Designing a nanobody against a HicB family antitoxin

The target is a bacterial HicB family antitoxin from a type II toxin-antitoxin system. The site considered here spans strands and loops rich in acidic residues, a neighbouring helical surface and part of the N-terminal segment.

Target sequence: MSSTTTNGIAQTHHKTSAKRKPEESLLVSNYNFTVVFTPAEEGGYTVTCPVLPGLVTEGDTLREAREMAREAITGYLEVLMKHGQPLPEKKSRVRTEQIEIKVMAAA

Starting nanobody (VHH), 125 residues: EVQLVESGGGLVQPGGSLRLSCAASGFTISSSRISWVRQAPGKGLEWIGRILRNGGTDYNPSLKSLVTISRDNSKNTLYLQMNSLRAEDTATYYCARKFWLFELGGVLYIGAAYWGQGTTVTVSS

Folding the sequences together gives this model.
Amino acid sequence: MSSTTTNGIAQTHHKTSAKRKPEESLLVSNYNFTVVFTPAEEGGYTVTCPVLPGLVTEGDTLREAREMAREAITGYLEVLMKHGQPLPEKKSRVRTEQIEIKVMAAA
Amino acid sequence: EVQLVESGGGLVQPGGSLRLSCAASGFTISSSRISWVRQAPGKGLEWIGRILRNGGTDYNPSLKSLVTISRDNSKNTLYLQMNSLRAEDTATYYCARKFWLFELGGVLYIGAAYWGQGTTVTVSS
């Protein structure tokens, strides 16, 4: 039984080489995404992106997690473009805030 | 340079067992998470499971009873033990490092920064 395809949708095989070599593009757009780094218990980070639902990656260090986020987000956008689907806004409208919560602890 | 080389595939009868190997070079396997992924002929990729840096393992729930992932740090090698094999387990099996995935339009896309060349398992009577 397929694991991540339990939704009944065919998977797409995507292999990357050992090293990514950028090529010049005929069209380049600059996007900014808010990404969330969640520390893993055994070390490293899990990465998600609020405006790109379903995207998950990981890294052994924060630097690697950032690199993997770029790779995963690029793949996501390429799939959207390949299928003619709307791209997200170039400037993220995601806001991050710290909200103070006071909790009465037992004495 | 980082390399991953799978081996141990072959022809096996239904109900049989097989152990696949993934030899790593260019990095220490205990310093990274590594996944096993398979692809049946004409099908998409299916994630099997992974080993964590601390040696813990996570499995695809649909395969959990059939597979065991382990490693030998002295040989820098990852293993996939498969038991009670069925015709539907026929696939090319890959190990992958620095894994990512996303689901878009109900389709799951899987990738990794590093892949092996794969080893083919055929389950047939």
């Amino acid at each position: 039984m397929s694991s991540t395809t339990t939704n009944g949708i065919a998977q797409t095989h995507h292999k990357t080489s050992a090293k990514r070599k950028p090529e010049e593009s005929l069209l380049v757009s600059n996007y900014n995404f808010t990404v969330v780094f969640t520390p893993a218990e055994e070390g490293g980070y899990t990465v998600t992106c609020p405006v790109l639902p379903g995207l998950v990656t990981e890294g052994d260090t924060l630097r690697e997690a950032r690199e993997m986020a770029r790779e995963a987000i690029t793949g996501y956008l390429e799939v959207l473009m390949k299928h003619g689907q709307p791209l997200p806004e170039k400037k993220s409208r995601v806001r991050t805030e710290q909200i103070e919560i006071k909790v009465m602890a037992a004495a | 340079e980082v390399q991953l080389v799978e081996s141990g595939g072959g022809l096996v009868q239904p109900g049989g067992s097989l152990r696949l190997s993934c030899a790593a070079s260019g990095f220490t396997i205990s310093s990274s998470r590594i996944s096993w992924v398979r692809q049946a002929p004409g099908k998409g990729l299916e994630w099997i499971g992974r080993i964590l840096r601390n040696g813990g393992t996570d499995y695809n729930p649909s395969l959990k009873s059939l597979v065991t992932i382990s490693r030998d740090n002295s040989k820098n090698t990852l293993y996939l033990q498969m038991n009670s094999l069925r015709a539907e387990d026929t696939a090319t099996y890959y190990c992958a490092r620095k894994f990512w995935l996303f689901e878009l339009g109900g389709v799951l896309y899987i990738g990794a920064a590093y892949w092996g060349q794969g080893t083919t398992v055929t389950v047939s009577s």

All structures and outcomes here are computed predictions, with no experiment behind them. Residues are numbered sequentially along each chain, not by an antibody scheme, and every mutation is in the binder.

1. Is R53G, which removes a CDR2 side chain lying against target E42 and G43, a help, a hindrance or neither? A predicted hindrance, so the starting design stays. The variant cannot be placed reliably on the target, but losing a positive charge beside acidic residues is a plausible cause.

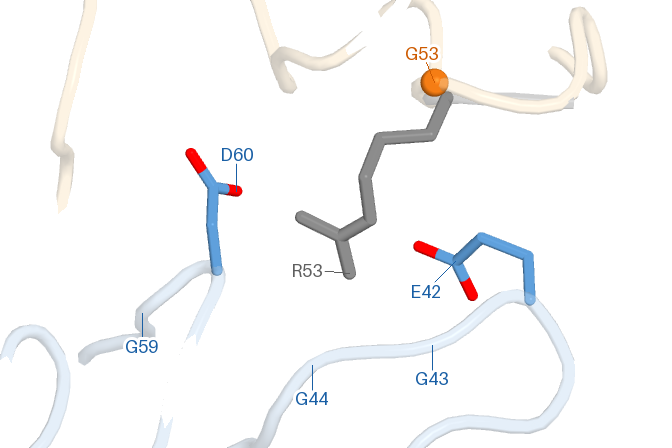
R53G laid onto the earlier pose near target E42, G43 and D60, with the old side chain gray, the new residue orange and the target blue. In every panel, a dashed line is a polar contact in that particular model; the text counts only contacts that most of the models share.

2. What would you expect from L108F, at a CDR3 leucine that only grazes target A10, Q11 and T12? Expect roughly unchanged binding; the mutation is not kept. The phenylalanine finds no lasting partner, which may explain the indifference, although the pose shifts and contacts such as binder S32's hydrogen bond to target D60 are lost.

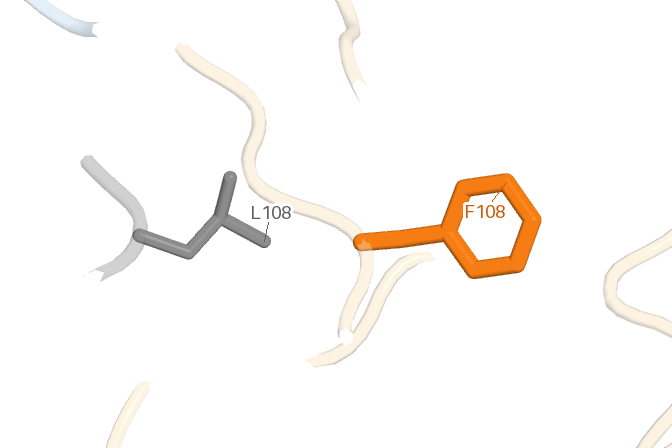
L108F, with the old binder laid onto the new pose and no target residue close enough to draw.

3. If W100H replaces the CDR3 tryptophan resting on target H14, T57, M68 and A72, which way would binding move? Sharply downward, by prediction. No trustworthy pose emerges, but the smaller, more polar histidine probably cannot cover this largely nonpolar patch.

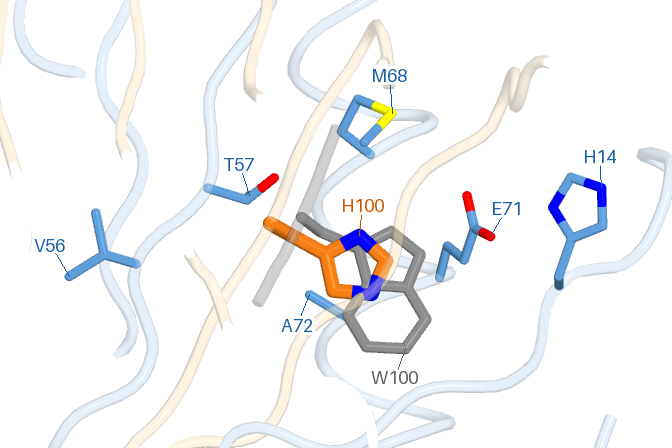
W100H with target H14, T57, M68 and A72.

4. Is F102Y, which alters a CDR3 ring nestled among target L55, G75, Y76 and V79, a stronger or weaker binder than the best design so far? Weaker, as modelled. Its placement is uncertain, though the added hydroxyl may be costly to bury in such greasy surroundings.

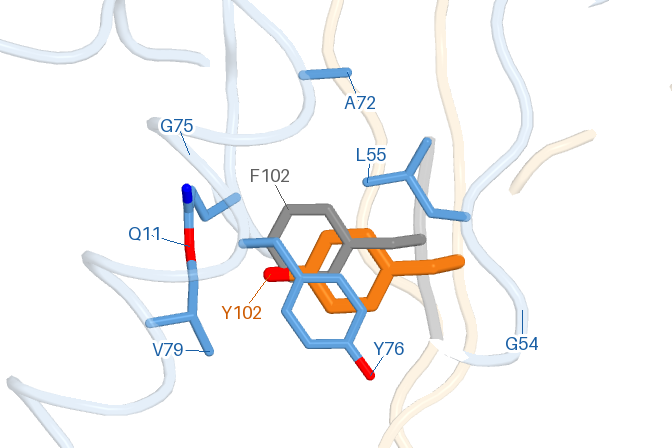
F102Y with target L55, G75, Y76 and V79.

5. In which direction does G105L, at a CDR3 glycine with no stable hold on the target, push binding? Upward in the prediction, and the mutation is carried forward. The leucine reaches target H83 and Q85, probably burying surface that glycine leaves open. The pose also shifts, and binder R53 gains a hydrogen bond to the backbone of target G59.

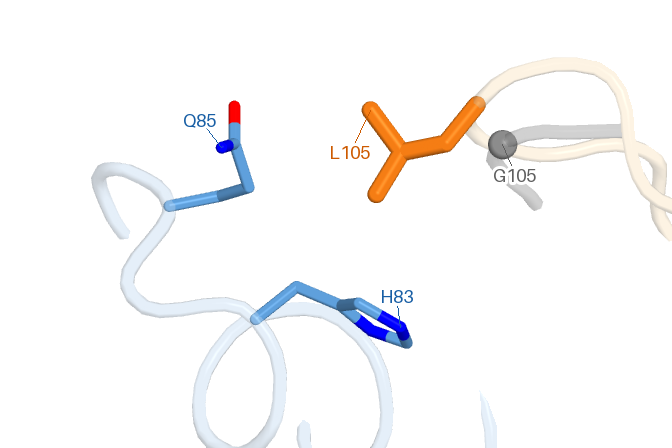
G105L with target H83 and Q85.

6. What is your verdict on K98G/L101Q in CDR3, where the lysine touches target M68 and forms a salt bridge with E64, and the leucine pairs backbones with target V56? A predicted help, and both mutations are kept. The glycine only brushes target E58 and M68, while the glutamine preserves the backbone bond. Binder R97 now bridges to target E64, and binder F99 trades its hydrogen bond to target T57 for backbone pairing and packing with E58. Glycine may let the loop settle against the strand, but neither mutation can be credited alone.

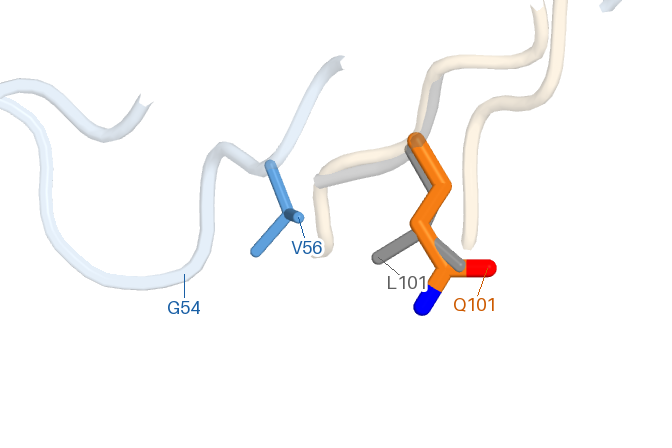
L101Q with target G54 and V56.

7. What would you expect from R97H/Y114L in CDR3, given that the arginine forms salt bridges with target D60 and E64 and the tyrosine skims E64? Expect weaker binding. Histidine offers only a hydrogen bond to target E64, and leucine makes no lasting contact. In the shifted pose, binder R53 bonds to the target D60 backbone but loses its polar links to E42, G43 and G59. Lost charge is a likely cause, though the mutations are not separated.

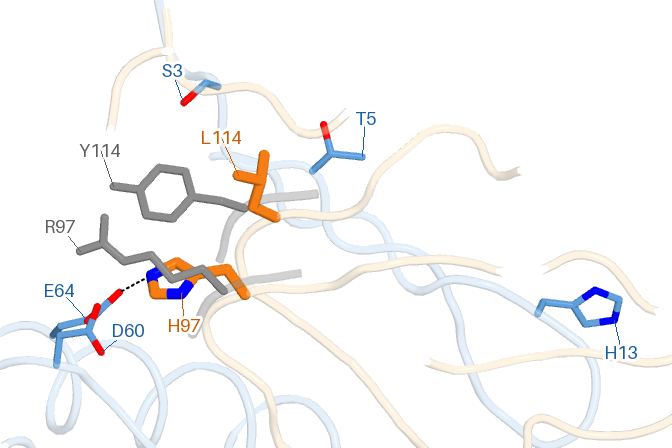
R97H/Y114L with target residues including D60 and E64.

8. If the best design so far acquires N54S, shortening a CDR2 residue that leans on target E42, where would binding move? Downward, the prediction says. Serine scarcely reaches that glutamate, the pose shifts, and binder R53 loses its salt bridge to target E42 and its hydrogen bond to G59. The asparagine may help hold its neighbour in place.

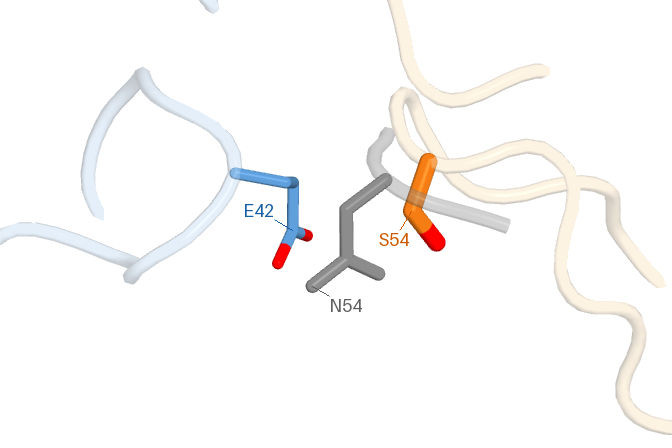
N54S with target E42.

9. Is L108F stronger or weaker in the present background, where the leucine has no persistent target contact? Neither; it is predicted to be about on par and is again left out. With a shift in pose, the ring grazes target A10, and binder Y109 settles against that residue too. Position 108 seems peripheral.

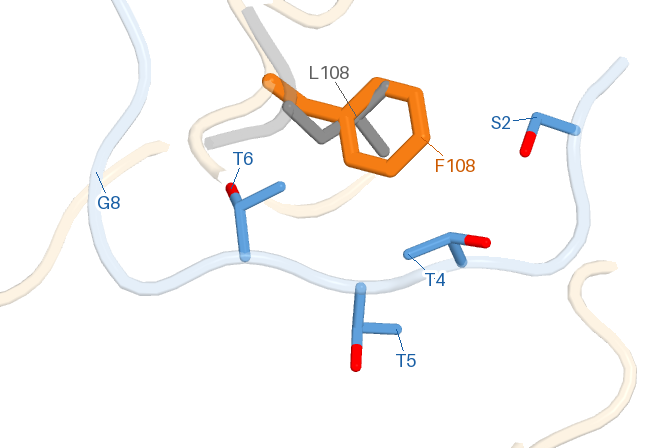
L108F with target T4, T6 and G8.

10. In which direction does R53Y push binding, now that the arginine has salt bridges to target E42 and D60 and hydrogen bonds to the G43 and G59 backbones? Downward, as computed. The pose shifts and tyrosine merely rests against target E42. Like glycine, it lacks the charged, branching tip that this acidic patch appears to prefer.

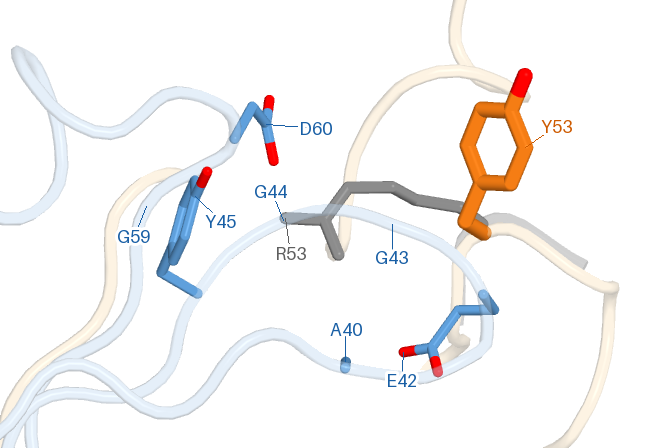
R53Y with target E42, G43, G59 and D60.

11. Is Q101R, at the CDR3 residue whose backbone pairs with target V56, a help, a hindrance or neither? A predicted hindrance. The pairing survives, but the pose moves and binder R53 loses its polar links to target E42, G43 and G59. The local contacts do not explain why arginine has this effect.

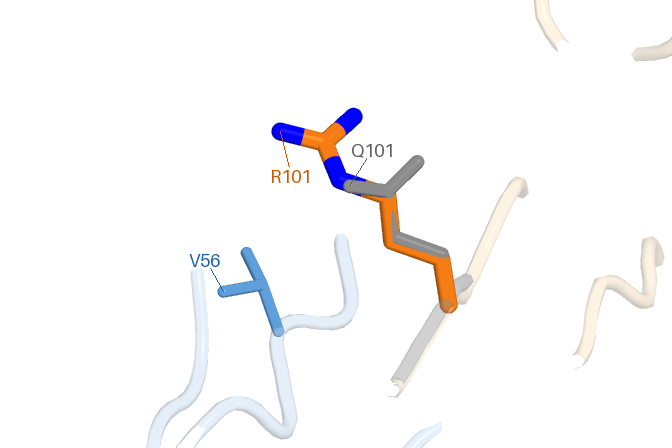
Q101R with target V56.

12. What would you expect from R97K, which exchanges the arginine bridging target D60 and E64 for another positive residue? Expect weaker binding. Lysine keeps those salt bridges, yet the pose shifts, and binder F99 stops packing against target E58 and regains its bond to T57. Together with the histidine variant, this suggests that arginine's shape matters as well as its charge.

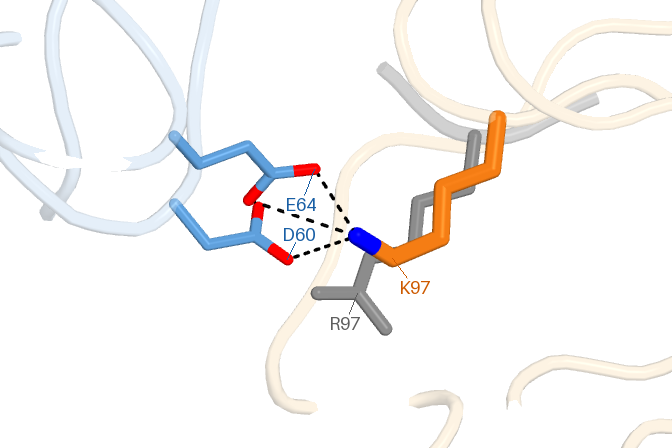
R97K with target D60 and E64.

13. If N54S/Y109F changes both the asparagine beside target E42 and a CDR3 tyrosine lying on target G8 and V79, which way would binding move? Far downward, by prediction. Serine hardly meets target E42, phenylalanine retains only V79, and the shifted pose costs binder R53 its polar links to target E42, G43 and G59. The drop exceeds that of N54S alone, suggesting that the tyrosine hydroxyl contributes, at least in this combination.

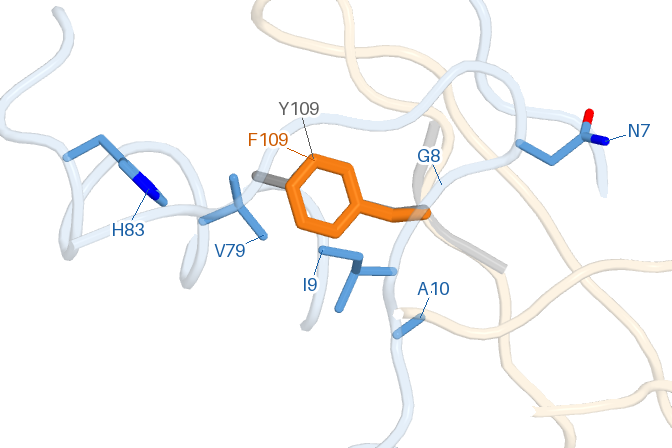
Y109F with target G8, I9, V79 and H83.

14. Is S32R/A113S stronger or weaker, given that the CDR1 serine hydrogen-bonds to target D60 and the CDR3 alanine touches target M68? Much weaker, as modelled. Arginine gains salt bridges to target D60 and E64, and the new serine still meets M68. However, the pose shifts, binder R53 loses its bond to target G59, and binder F99 its packing against target E58. Crowding at position 32 or polarity at 113 could be responsible.

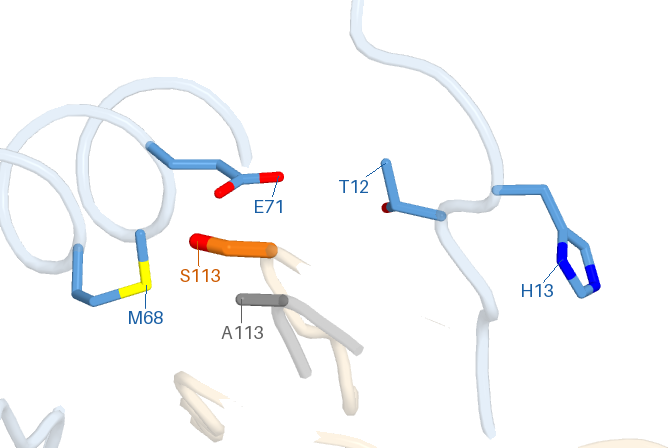
A113S with target M68 and E71.

15. In which direction does G111E, at a CDR3 glycine that just brushes target A10, push binding? Steeply downward in the prediction. Glutamate only skims target H14 and T16, while the pose moves and binder F99 loses its backbone pairing and packing with target E58. The loop may need glycine's small size or flexibility.

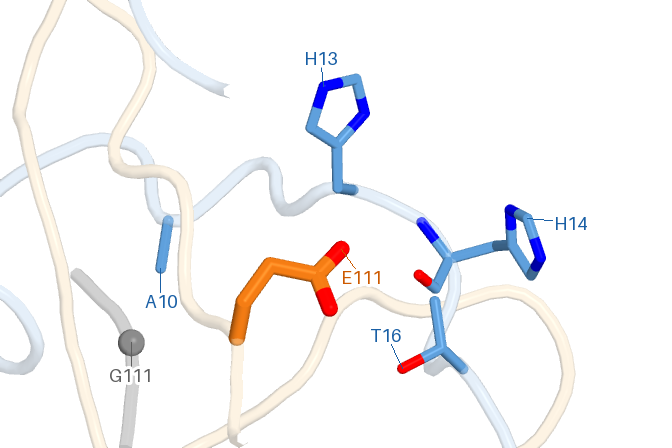
G111E with target A10, H14 and T16.

16. What is your verdict on F99L, at the CDR3 residue that lies against target E58 and pairs with its backbone? A predicted help, and the mutation is kept. Leucine makes the same contacts, so they do not explain the gain; the smaller side chain may simply fit more easily.

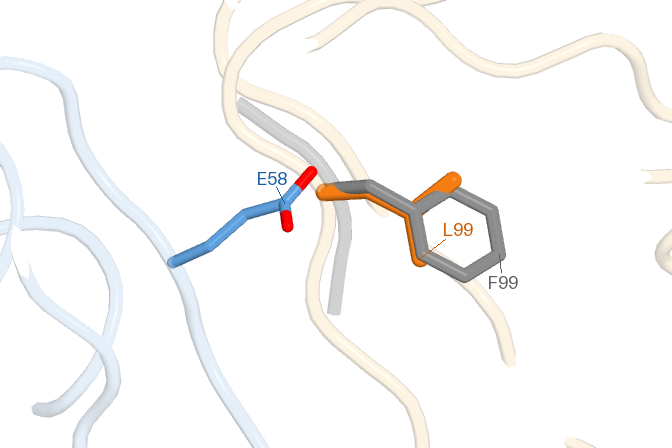
F99L with target E58.

17. What would you expect from S31P, at a CDR1 serine in only glancing contact with target D60? Expect weaker binding. Proline touches that aspartate just as lightly, but the pose shifts. Binder R53 gains a bond to the target E42 backbone while losing its E42 salt bridge and its bonds to G43 and G59. Proline's rigidity may disturb how the neighbouring loops sit.

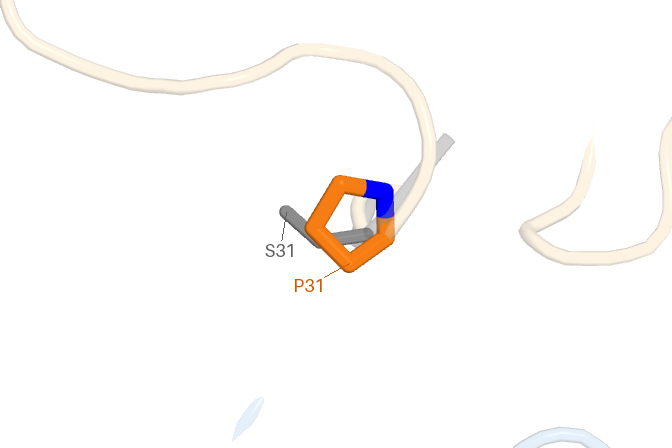
S31P, with no target residue close enough to draw.

The best design overall carries K98G/F99L/L101Q/G105L. It is predicted to bind far better than the start, and its interface is modelled with confidence.

Final sequence: EVQLVESGGGLVQPGGSLRLSCAASGFTISSSRISWVRQAPGKGLEWIGRILRNGGTDYNPSLKSLVTISRDNSKNTLYLQMNSLRAEDTATYYCARGLWQFELLGVLYIGAAYWGQGTTVTVSS

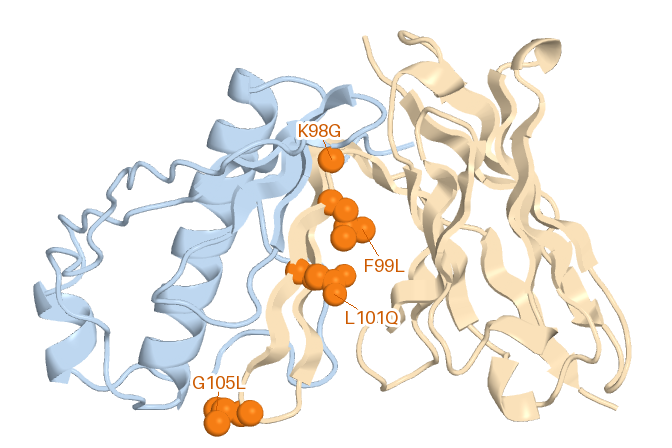
The whole final complex, with the target pale blue, the binder pale orange and the side chains that differ from the start as orange spheres.

Against this target, the predictions favor positive charge facing its acidic E42, E58, D60 and E64. Binder R33, R50, R53 and R97 supply it, with arginine preferred over the alternatives tried at 53 and 97, and with S32 and N54 alongside. Binder positions 99 and 101 pair backbones with target E58 and V56, and fare best as leucine and glutamine in a loop with glycine at 98.

On and around the helical surface, the predictions favor large nonpolar side chains: binder W100 against target M68 and A72, binder F102 and L104 around target Y76 and V79, and binder L105 reaching target H83 and Q85. They also favor keeping binder Y109 and G111, while position 108 accepts leucine or phenylalanine. They argue against more polar rings at 100 or 102, proline at 31, arginine at 101 and glutamate at 111, and against adding salt bridges at the expense of the existing contacts of binder positions 53 and 99.